The target is an MmcQ/YjbR family DNA-binding protein from Acidobacteriaceae.

Target sequence: MDAERARAFLLKMPHVVETLQWGNNLVFWVGDKAIGGKMFVLIDLDRGDKAIVSYAAGPERYGELLELDGLIPAPYMARIFWVAAGHWGAHKDSDWERELTAAYELTMRKLPPKVVRVLALPAAERKRVVAAARKAAKAKR

Starting nanobody, numbered sequentially along its chain: EVQLVESGGGLVQAGESLRLSCAASGSVSEIFIAGWYRQPPGKQREGVAAISSNGDTFYAESVKGRFAISKANAKNTVYLQMNSLRPEDTAVYYCKVTDPTGEYWGQGTQVTVSS

Structure prediction before any mutation:
């Protein structure tokens, strides 16, 4: 697994949106940020020494995952039950796909009702709502 | 890949009820968002009802109080109970489900409500 392959895998899942934030961090959301979507994966393109990839583990699996070699509490996100890896060798490729899918599933279950309502719209209407939300968010900056 | 089989459509009189079913099969994991959509004659497809994985429900204003969406997770099946049907409810009804692998649509089932 590497950053490019992980990115390609993540973007295949429905309603996943990528942003570039906090310098060179690829941030993956379930649902567009402008409509209140939630982050579930972060890839540090600057290749930080301790955390190159972080993901939502959830309260049930957080402690169990931290017992694995190569996994640590995610910097700045441990209190919301994220874990991080310093290298892609922390998991096999199939385990990475399973872990990233689990992060997506967890995040999809936690989406606010207002976000789910938008994701459930017909595609053309959803696109218009997201575009309007992006415009409104840009105007407030 | 997920396949959807819709059933329960037909011809009914105004004021009667129908129950639509949408059964998902194939490589189905968890259904996160499911919904019913309809296309009235000569009109664009519109949302009718949706349900989230945790059971939150959403309705179009025109059907609120008359229609109820539900799911049976053990059967990977989504239902639409349609009560107090009106001629304007006449449409082809489609279900859609979302899982980690994609968004999937049914082929549609005709609902015709005569006065």
């Amino acid at each position: 697994m590497d950053a490019e392959r992980a990115r390609a895998f993540l973007l295949k899942m429905p309603h996943v949106v990528e942003t570039l934030q906090w310098g060179n961090n690829l941030v993956f959301w379930v649902g567009d940020k402008a409509i209140g979507g939630k982050m579930f994966v972060l890839i540090d393109l600057d290749r930080g020494d301790k955390a190159i990839v972080s993901y939502a583990a959830g309260p049930e699996r957080y402690g169990e995952l931290l017992e694995l070699d190569g996994l640590i509490p995610a910097p700045y996100m441990a209190r919301i039950f994220w874990v991080a890896a310093g290298h892609w060798g922390a998991h096999k490729d199939s385990d990475w796909e399973r872990e990233l899918t689990a992060a997506y599933e967890l995040t999809m279950r936690k989406l606010p009702p207002k976000v789910v309502r938008v994701l459930a719209l017909p595609a053309a209407e959803r696109k218009r709502v997201v575009a309007a939300a992006r415009k409104a968010a840009k105007a407030k900056r | 890949e997920v396949q959807l089989v819709e059933s329960g459509g037909g011809l009914v009189q105004a004021g009667e009820s129908l129950r639509l079913s949408c059964a998902a099969s194939g490589s189905v994991s968890e259904i996160f968002i499911a919904g019913w959509y309809r296309q009235p004659p000569g009109k664009q497809r519109e949302g009718v009802a949706a349900i989230s994985s945790n059971g939150d429900t959403f309705y179009a204003e025109s059907v609120k109080g008359r229609f109820a969406i539900s799911k049976a997770n053990a059967k990977n099946t989504v239902y639409l109970q349609m009560n107090s049907l009106r001629p304007e409810d006449t449409a082809v009804y489609y279900c859609k489900v979302t899982d980690p692998t994609g968004e999937y649509w049914g082929q549609g089932t005709q609902v015709t409500v005569s006065s």

Every structure and binding outcome here is predicted by computation, and none is measured.

## Gly102Glu

Problem: Is predicted binding preserved, improved or reduced following Gly102Glu in the binder's CDR3?

Solution: Greatly reduced. The glycine only grazes target Pro14, and with glutamate there the binder cannot be placed confidently. The loop may need glycine's small size or backbone freedom. The starting design remains the reference, the best design so far, from which each mutant is made.

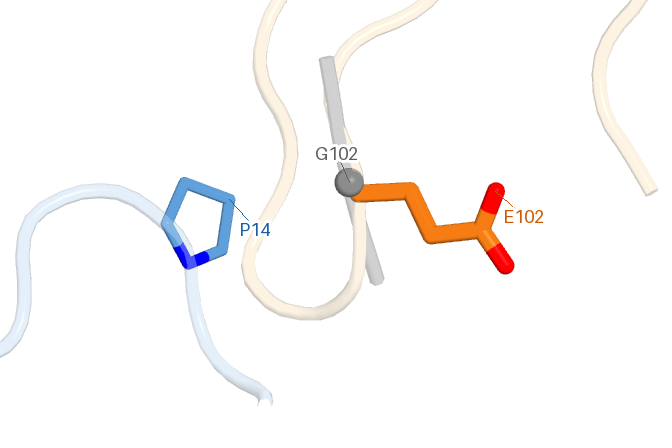
Gly102Glu beside target Pro14, with the old side chain gray, the new one orange and the target residue blue. Each close-up shows one of several predicted models, with close polar atoms joined by dashes; the text counts only contacts that most of the models share.

## Thr101Arg

Problem: Does Thr101Arg, in the binder's CDR3, help or hurt modelled binding?

Solution: It helps. Threonine and arginine both just brush target Pro14, so the contacts do not explain the gain. This mutant becomes the reference.

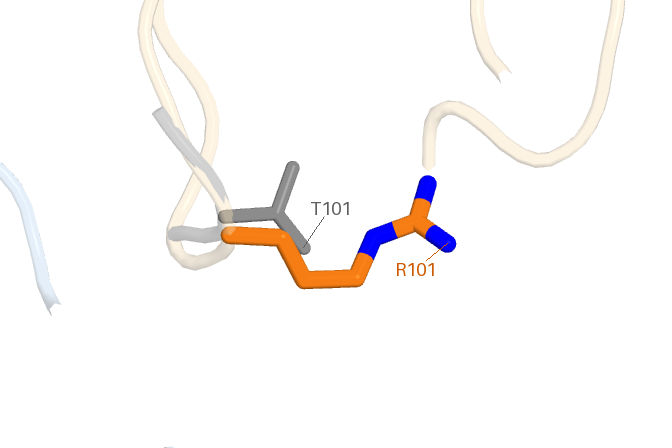
Thr101Arg in the binder, with no target residue near enough to draw.

## Asn54Asp and Arg101Leu

Problem: How does a mutant with Asn54Asp in CDR2 and Arg101Leu in CDR3 fare against the reference?

Solution: It fares far worse in the prediction. In the reference, binder Asn54 lightly touches target Arg109 and binder Arg101 grazes target Pro14, but the mutant has no reliable placement. Both changes make the binder more negative, and one removes the newly gained arginine, though neither can be blamed alone. Both are dropped.

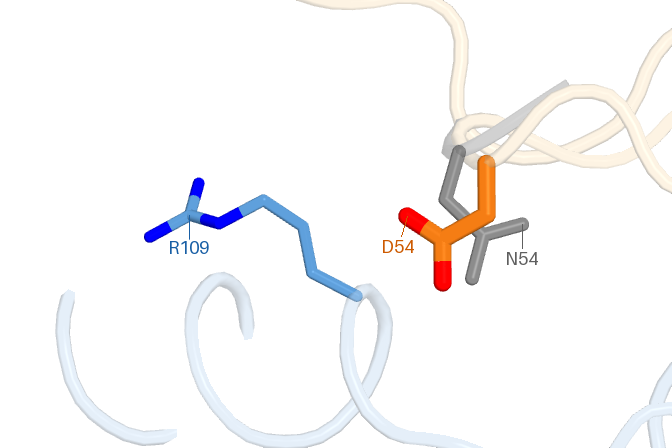
Asn54Asp beside target Arg109.

## Asp99Tyr

Problem: Does Asp99Tyr in CDR3 give the binder better predicted affinity than the reference has?

Solution: No, about equal affinity. The small acid and the large aromatic ring both make only glancing contact with target Pro14 and Tyr104, which suggests a tolerant position. Asp99 stays.

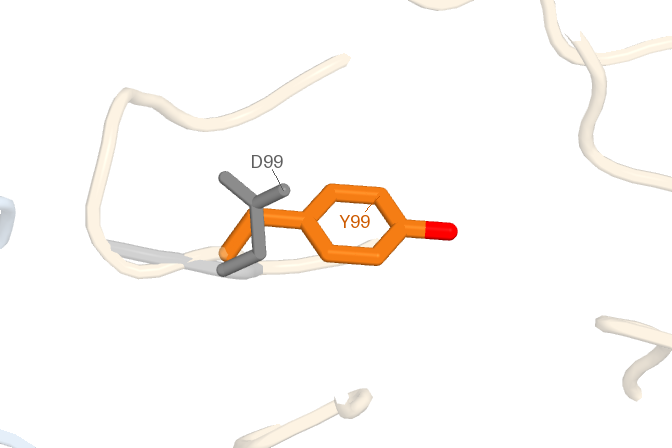
Asp99Tyr, with no target residue within drawing range.

## Ala50Glu and Ser53Arg

Problem: Is computed binding preserved, improved or reduced following Ala50Glu and Ser53Arg, both in CDR2?

Solution: Sharply reduced. Binder Ala50 skims target Ala120, and binder Ser53 skims target Met108 and Arg109. With two long, charged side chains in their place, no convincing complex forms in the model. Glutamate may fit poorly beside the nonpolar Ala120, but this pair cannot separate the two effects. The reference stands.

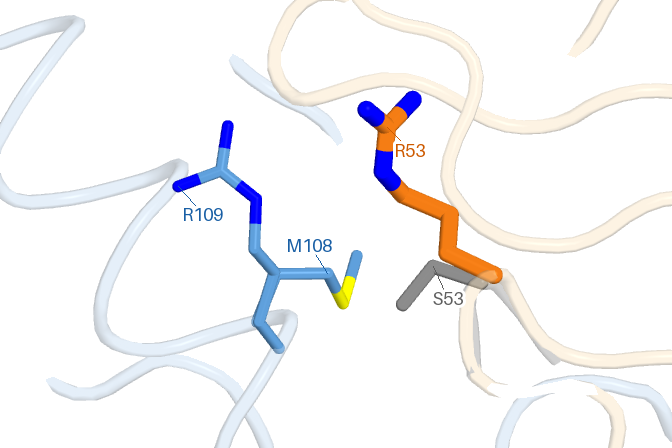
Ser53Arg near target Met108 and Arg109, with the mutant laid onto the reference's pose.

## Ile33Val and Ser53Asn

Problem: Do Ile33Val in CDR1 and Ser53Asn in CDR2 help or hurt predicted binding?

Solution: They hurt badly, leaving the binder's position uncertain. In the reference, binder Ile33 nestles against target Met108, Val116, Leu119 and Ala120, whereas Ser53 hardly reaches the target. Valine is one carbon smaller and may underfill that hydrophobic patch, although the asparagine could also contribute. Neither change is kept.

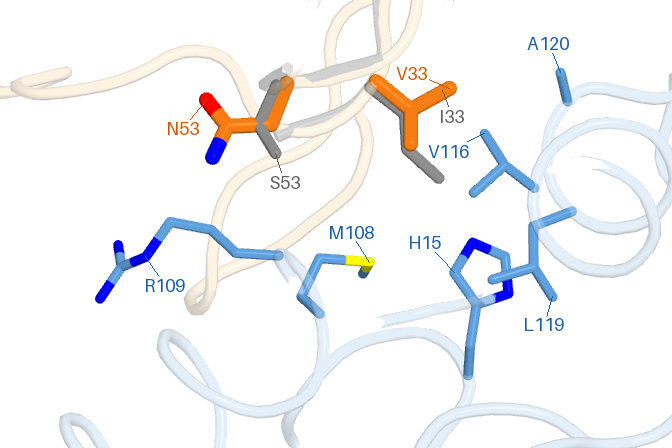
Ile33Val and Ser53Asn with target His15, Met108, Arg109, Val116, Leu119 and Ala120.

## Phe32Lys

Problem: How does the CDR1 mutant Phe32Lys fare compared with the reference?

Solution: It is predicted to fare far worse. The phenylalanine ring lies against Glu105, Met108 and Arg109 on a target helix, and the lysine mutant finds no dependable pose. The site probably wants nonpolar bulk over the methionine, and a positive charge may sit badly near Arg109. Phe32 stays.

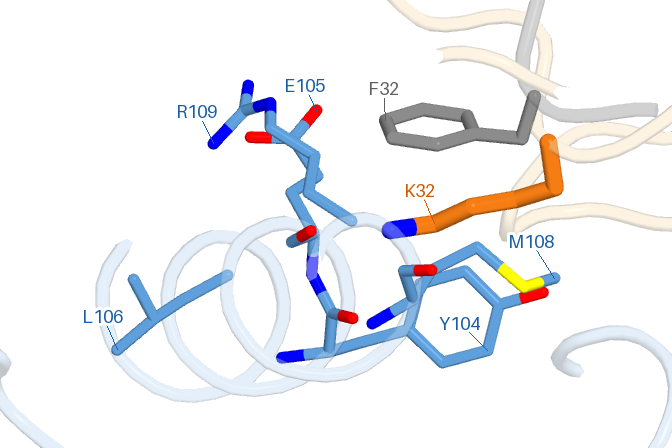
Phe32Lys laid onto the reference's pose, with target Tyr104, Glu105, Leu106, Met108 and Arg109.

## Ser53Asp

Problem: Does Ser53Asp in CDR2 give better computed affinity than the reference has?

Solution: No, poorer affinity. Where serine only brushes target Met108 and Arg109, aspartate forms a salt bridge with Arg109. However, binder Ile33 loses its packing against target Met108, and binder Ser52 loses its contact with target Val116. The new charge pair apparently does not repay the lost packing, and the change is dropped.

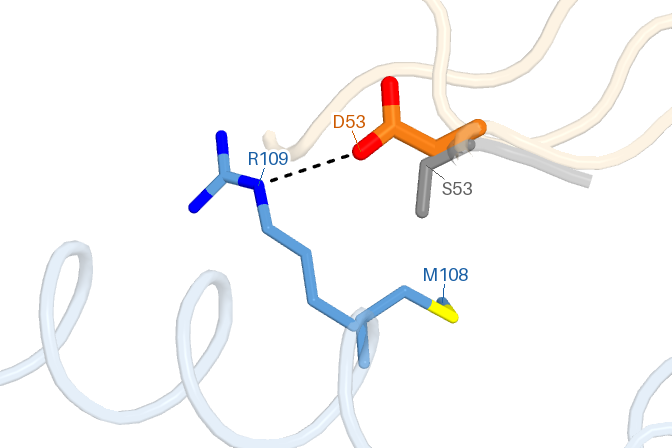
Ser53Asp beside target Met108 and Arg109.

## Pro100Ala

Problem: Is modelled binding preserved, improved or reduced following Pro100Ala in CDR3?

Solution: Improved. Proline rests on target Thr101, Tyr104 and Glu105. Alanine keeps only Tyr104, but binder Phe32 now reaches that tyrosine too. Removing the rigid proline ring may let the two loops settle better against the helix. This mutant, which also carries Thr101Arg, becomes the reference.

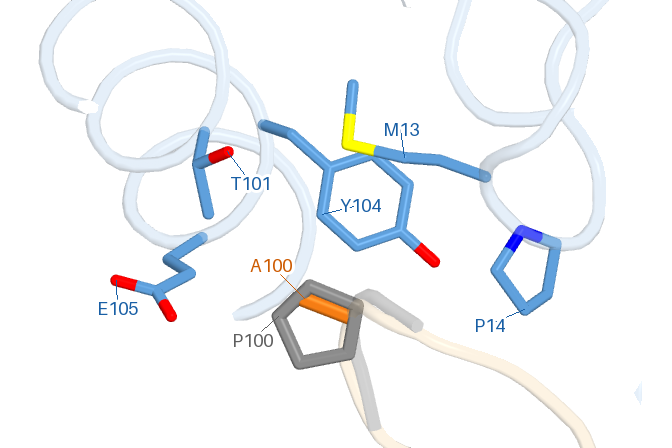
Pro100Ala with target Met13, Pro14, Thr101, Tyr104 and Glu105.

## Phe32Leu and Asp99Ile

Problem: Do Phe32Leu in CDR1 and Asp99Ile in CDR3 help or hurt expected binding?

Solution: They help. Leucine keeps the ring's contacts with target Tyr104, Glu105 and Met108 while giving up Arg109, so an aliphatic side chain seems sufficient here. Isoleucine, like aspartate, only skims target Pro14 and Tyr104, and binder Ala100 gains packing against target Glu105. Neither change can be credited alone, and both enter the new reference.

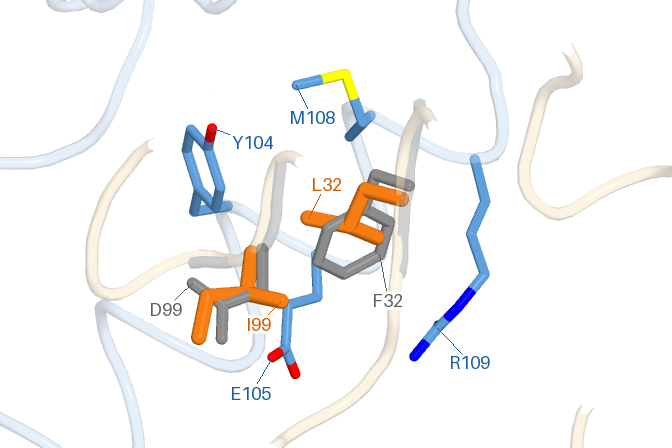
Phe32Leu and Asp99Ile with target Tyr104, Glu105, Met108 and Arg109.

## Tyr59Lys

Problem: How does the CDR2 mutant Tyr59Lys fare against the target, compared with the reference?

Solution: It fares about equally in the model. Tyrosine makes faint contact with target Arg117, and lysine has no lasting contact with the target, so this side chain appears to contribute little. Tyr59 stays.

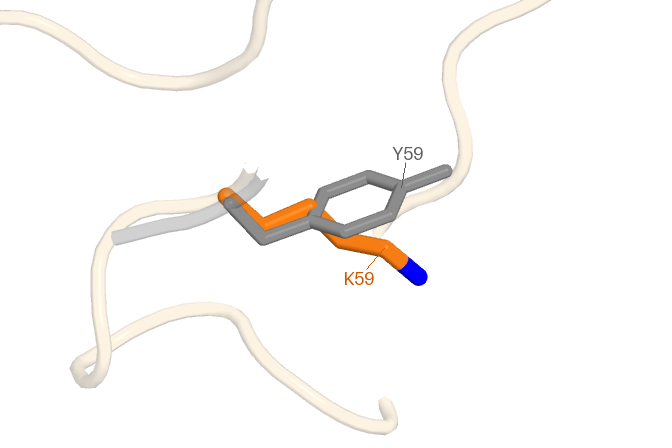
Tyr59Lys, with no target residue close enough to show.

## Asp56Gln and Gly102Arg

Problem: Do Asp56Gln in CDR2 and Gly102Arg in CDR3 give better predicted affinity than the reference has?

Solution: No, much poorer affinity. Glutamine still rests on target Pro113, and arginine grazes target Pro14 as glycine does, but contacts shift elsewhere. Binder Arg101 now lies against target Phe9, Met13 and Thr101, while binder Leu32 loses target Tyr104 and binder Thr98 loses target Pro14. A like-charge approach between binder Glu30 and target Glu105 also disappears. The pattern suggests that CDR3 rearranges at the cost of useful packing. Both changes are dropped.

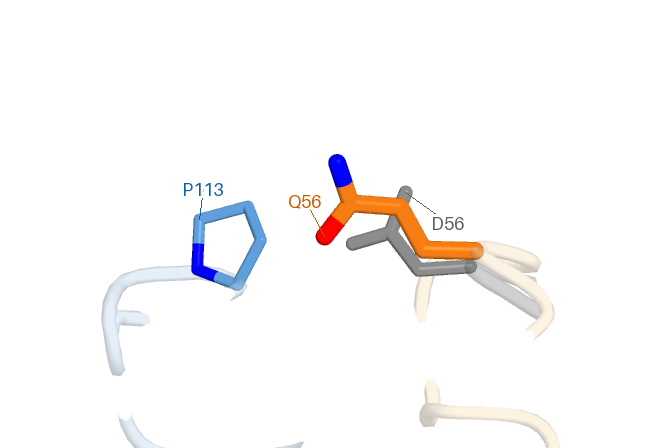
Asp56Gln beside target Pro113.

## Tyr59Phe and Gly102Leu

Problem: Is predicted binding preserved, improved or reduced following Tyr59Phe in CDR2 and Gly102Leu in CDR3?

Solution: Reduced. Phenylalanine gives up tyrosine's faint touch on target Arg117, and leucine, like glycine, skims target Pro14. Again binder Arg101 gains target Phe9, Met13 and Thr101, binder Glu30 parts from target Glu105, and binder Thr98 loses target Pro14. Binder Ala100 also loses target Tyr104. The recurring shift points to the loss of Gly102 as the likely cause, although neither pair isolates it. The reference stands.

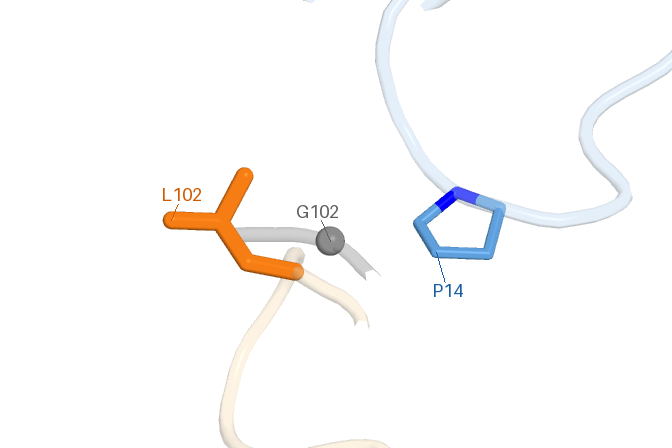
Gly102Leu beside target Pro14.

## Ser53Arg

Problem: Does Ser53Arg on its own, in CDR2, help or hurt computed binding?

Solution: Neither. Serine hardly reaches target Arg109, whereas arginine packs against it, bringing two positive charges together. Binder Leu32 also loses contact with target Glu105, so gains and costs may cancel. This casts suspicion on Ala50Glu in the earlier pair, though the reference has since changed. Ser53 stays.

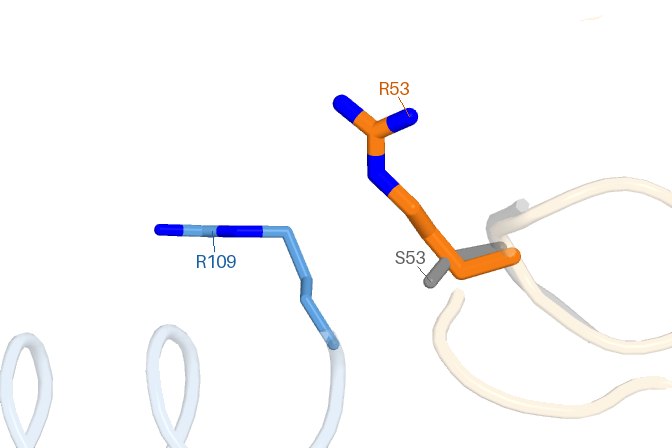
Ser53Arg beside target Arg109.

## Ser29Gly and Ser53Ile

Problem: Briefly, how does a mutant with Ser29Gly in CDR1 and Ser53Ile in CDR2 fare compared with the reference?

Solution: It is predicted to fare about equally. Glycine loses serine's slight contact with target Glu105, while isoleucine turns a light touch on target Arg109 into packing. Either both changes matter little or they offset each other, and neither is kept.

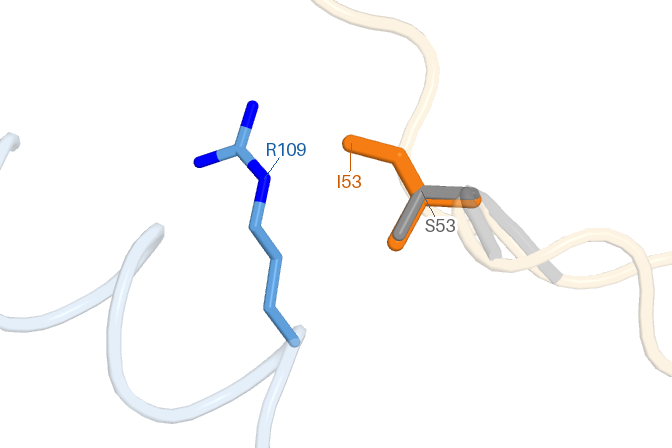
Ser53Ile beside target Arg109.

## What the target asks of a binder

The best design carries Phe32Leu, Asp99Ile, Pro100Ala and Thr101Arg. It is predicted to bind far better than the start, with a confidently modelled interface.

Final sequence: EVQLVESGGGLVQAGESLRLSCAASGSVSEILIAGWYRQPPGKQREGVAAISSNGDTFYAESVKGRFAISKANAKNTVYLQMNSLRPEDTAVYYCKVTIARGEYWGQGTQVTVSS

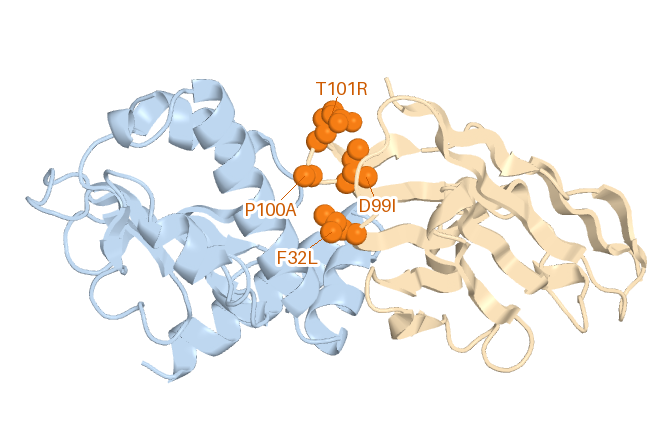
The whole final complex, with the target pale blue, the binder pale orange and the side chains that differ from the start as orange spheres.

The predictions favor hydrophobic cover for the target's helical surface. Binder Leu32 lies on target Tyr104, Glu105 and Met108, binder Ile33 on target Met108, Val116 and Leu119, and binder Phe58 on target Pro113, Val116 and Arg117. Polar contacts surround this core: binder Glu30 forms a salt bridge with target Arg109, binder Asn54 and Tyr37 hydrogen-bond to the target backbone at Arg109 and Ala120 respectively, and binder Glu103 hydrogen-bonds to target His15. Of these binder positions, only 32 is ever changed alone, so the other roles are inferred mainly from the structure.

In CDR3, the predictions favor alanine over proline at 100, arginine over threonine at 101, and glycine at 102, with Thr98 resting on target Pro14. Binder positions 59 and 99 appear tolerant, and extra contact from position 53 to target Arg109 brings no computed gain. The models argue against lysine at 32, aspartate at 53 and replacing Gly102. Less certainly, because each comes paired with another change, they also argue against shortening Ile33 or placing an acid at 50 or 54.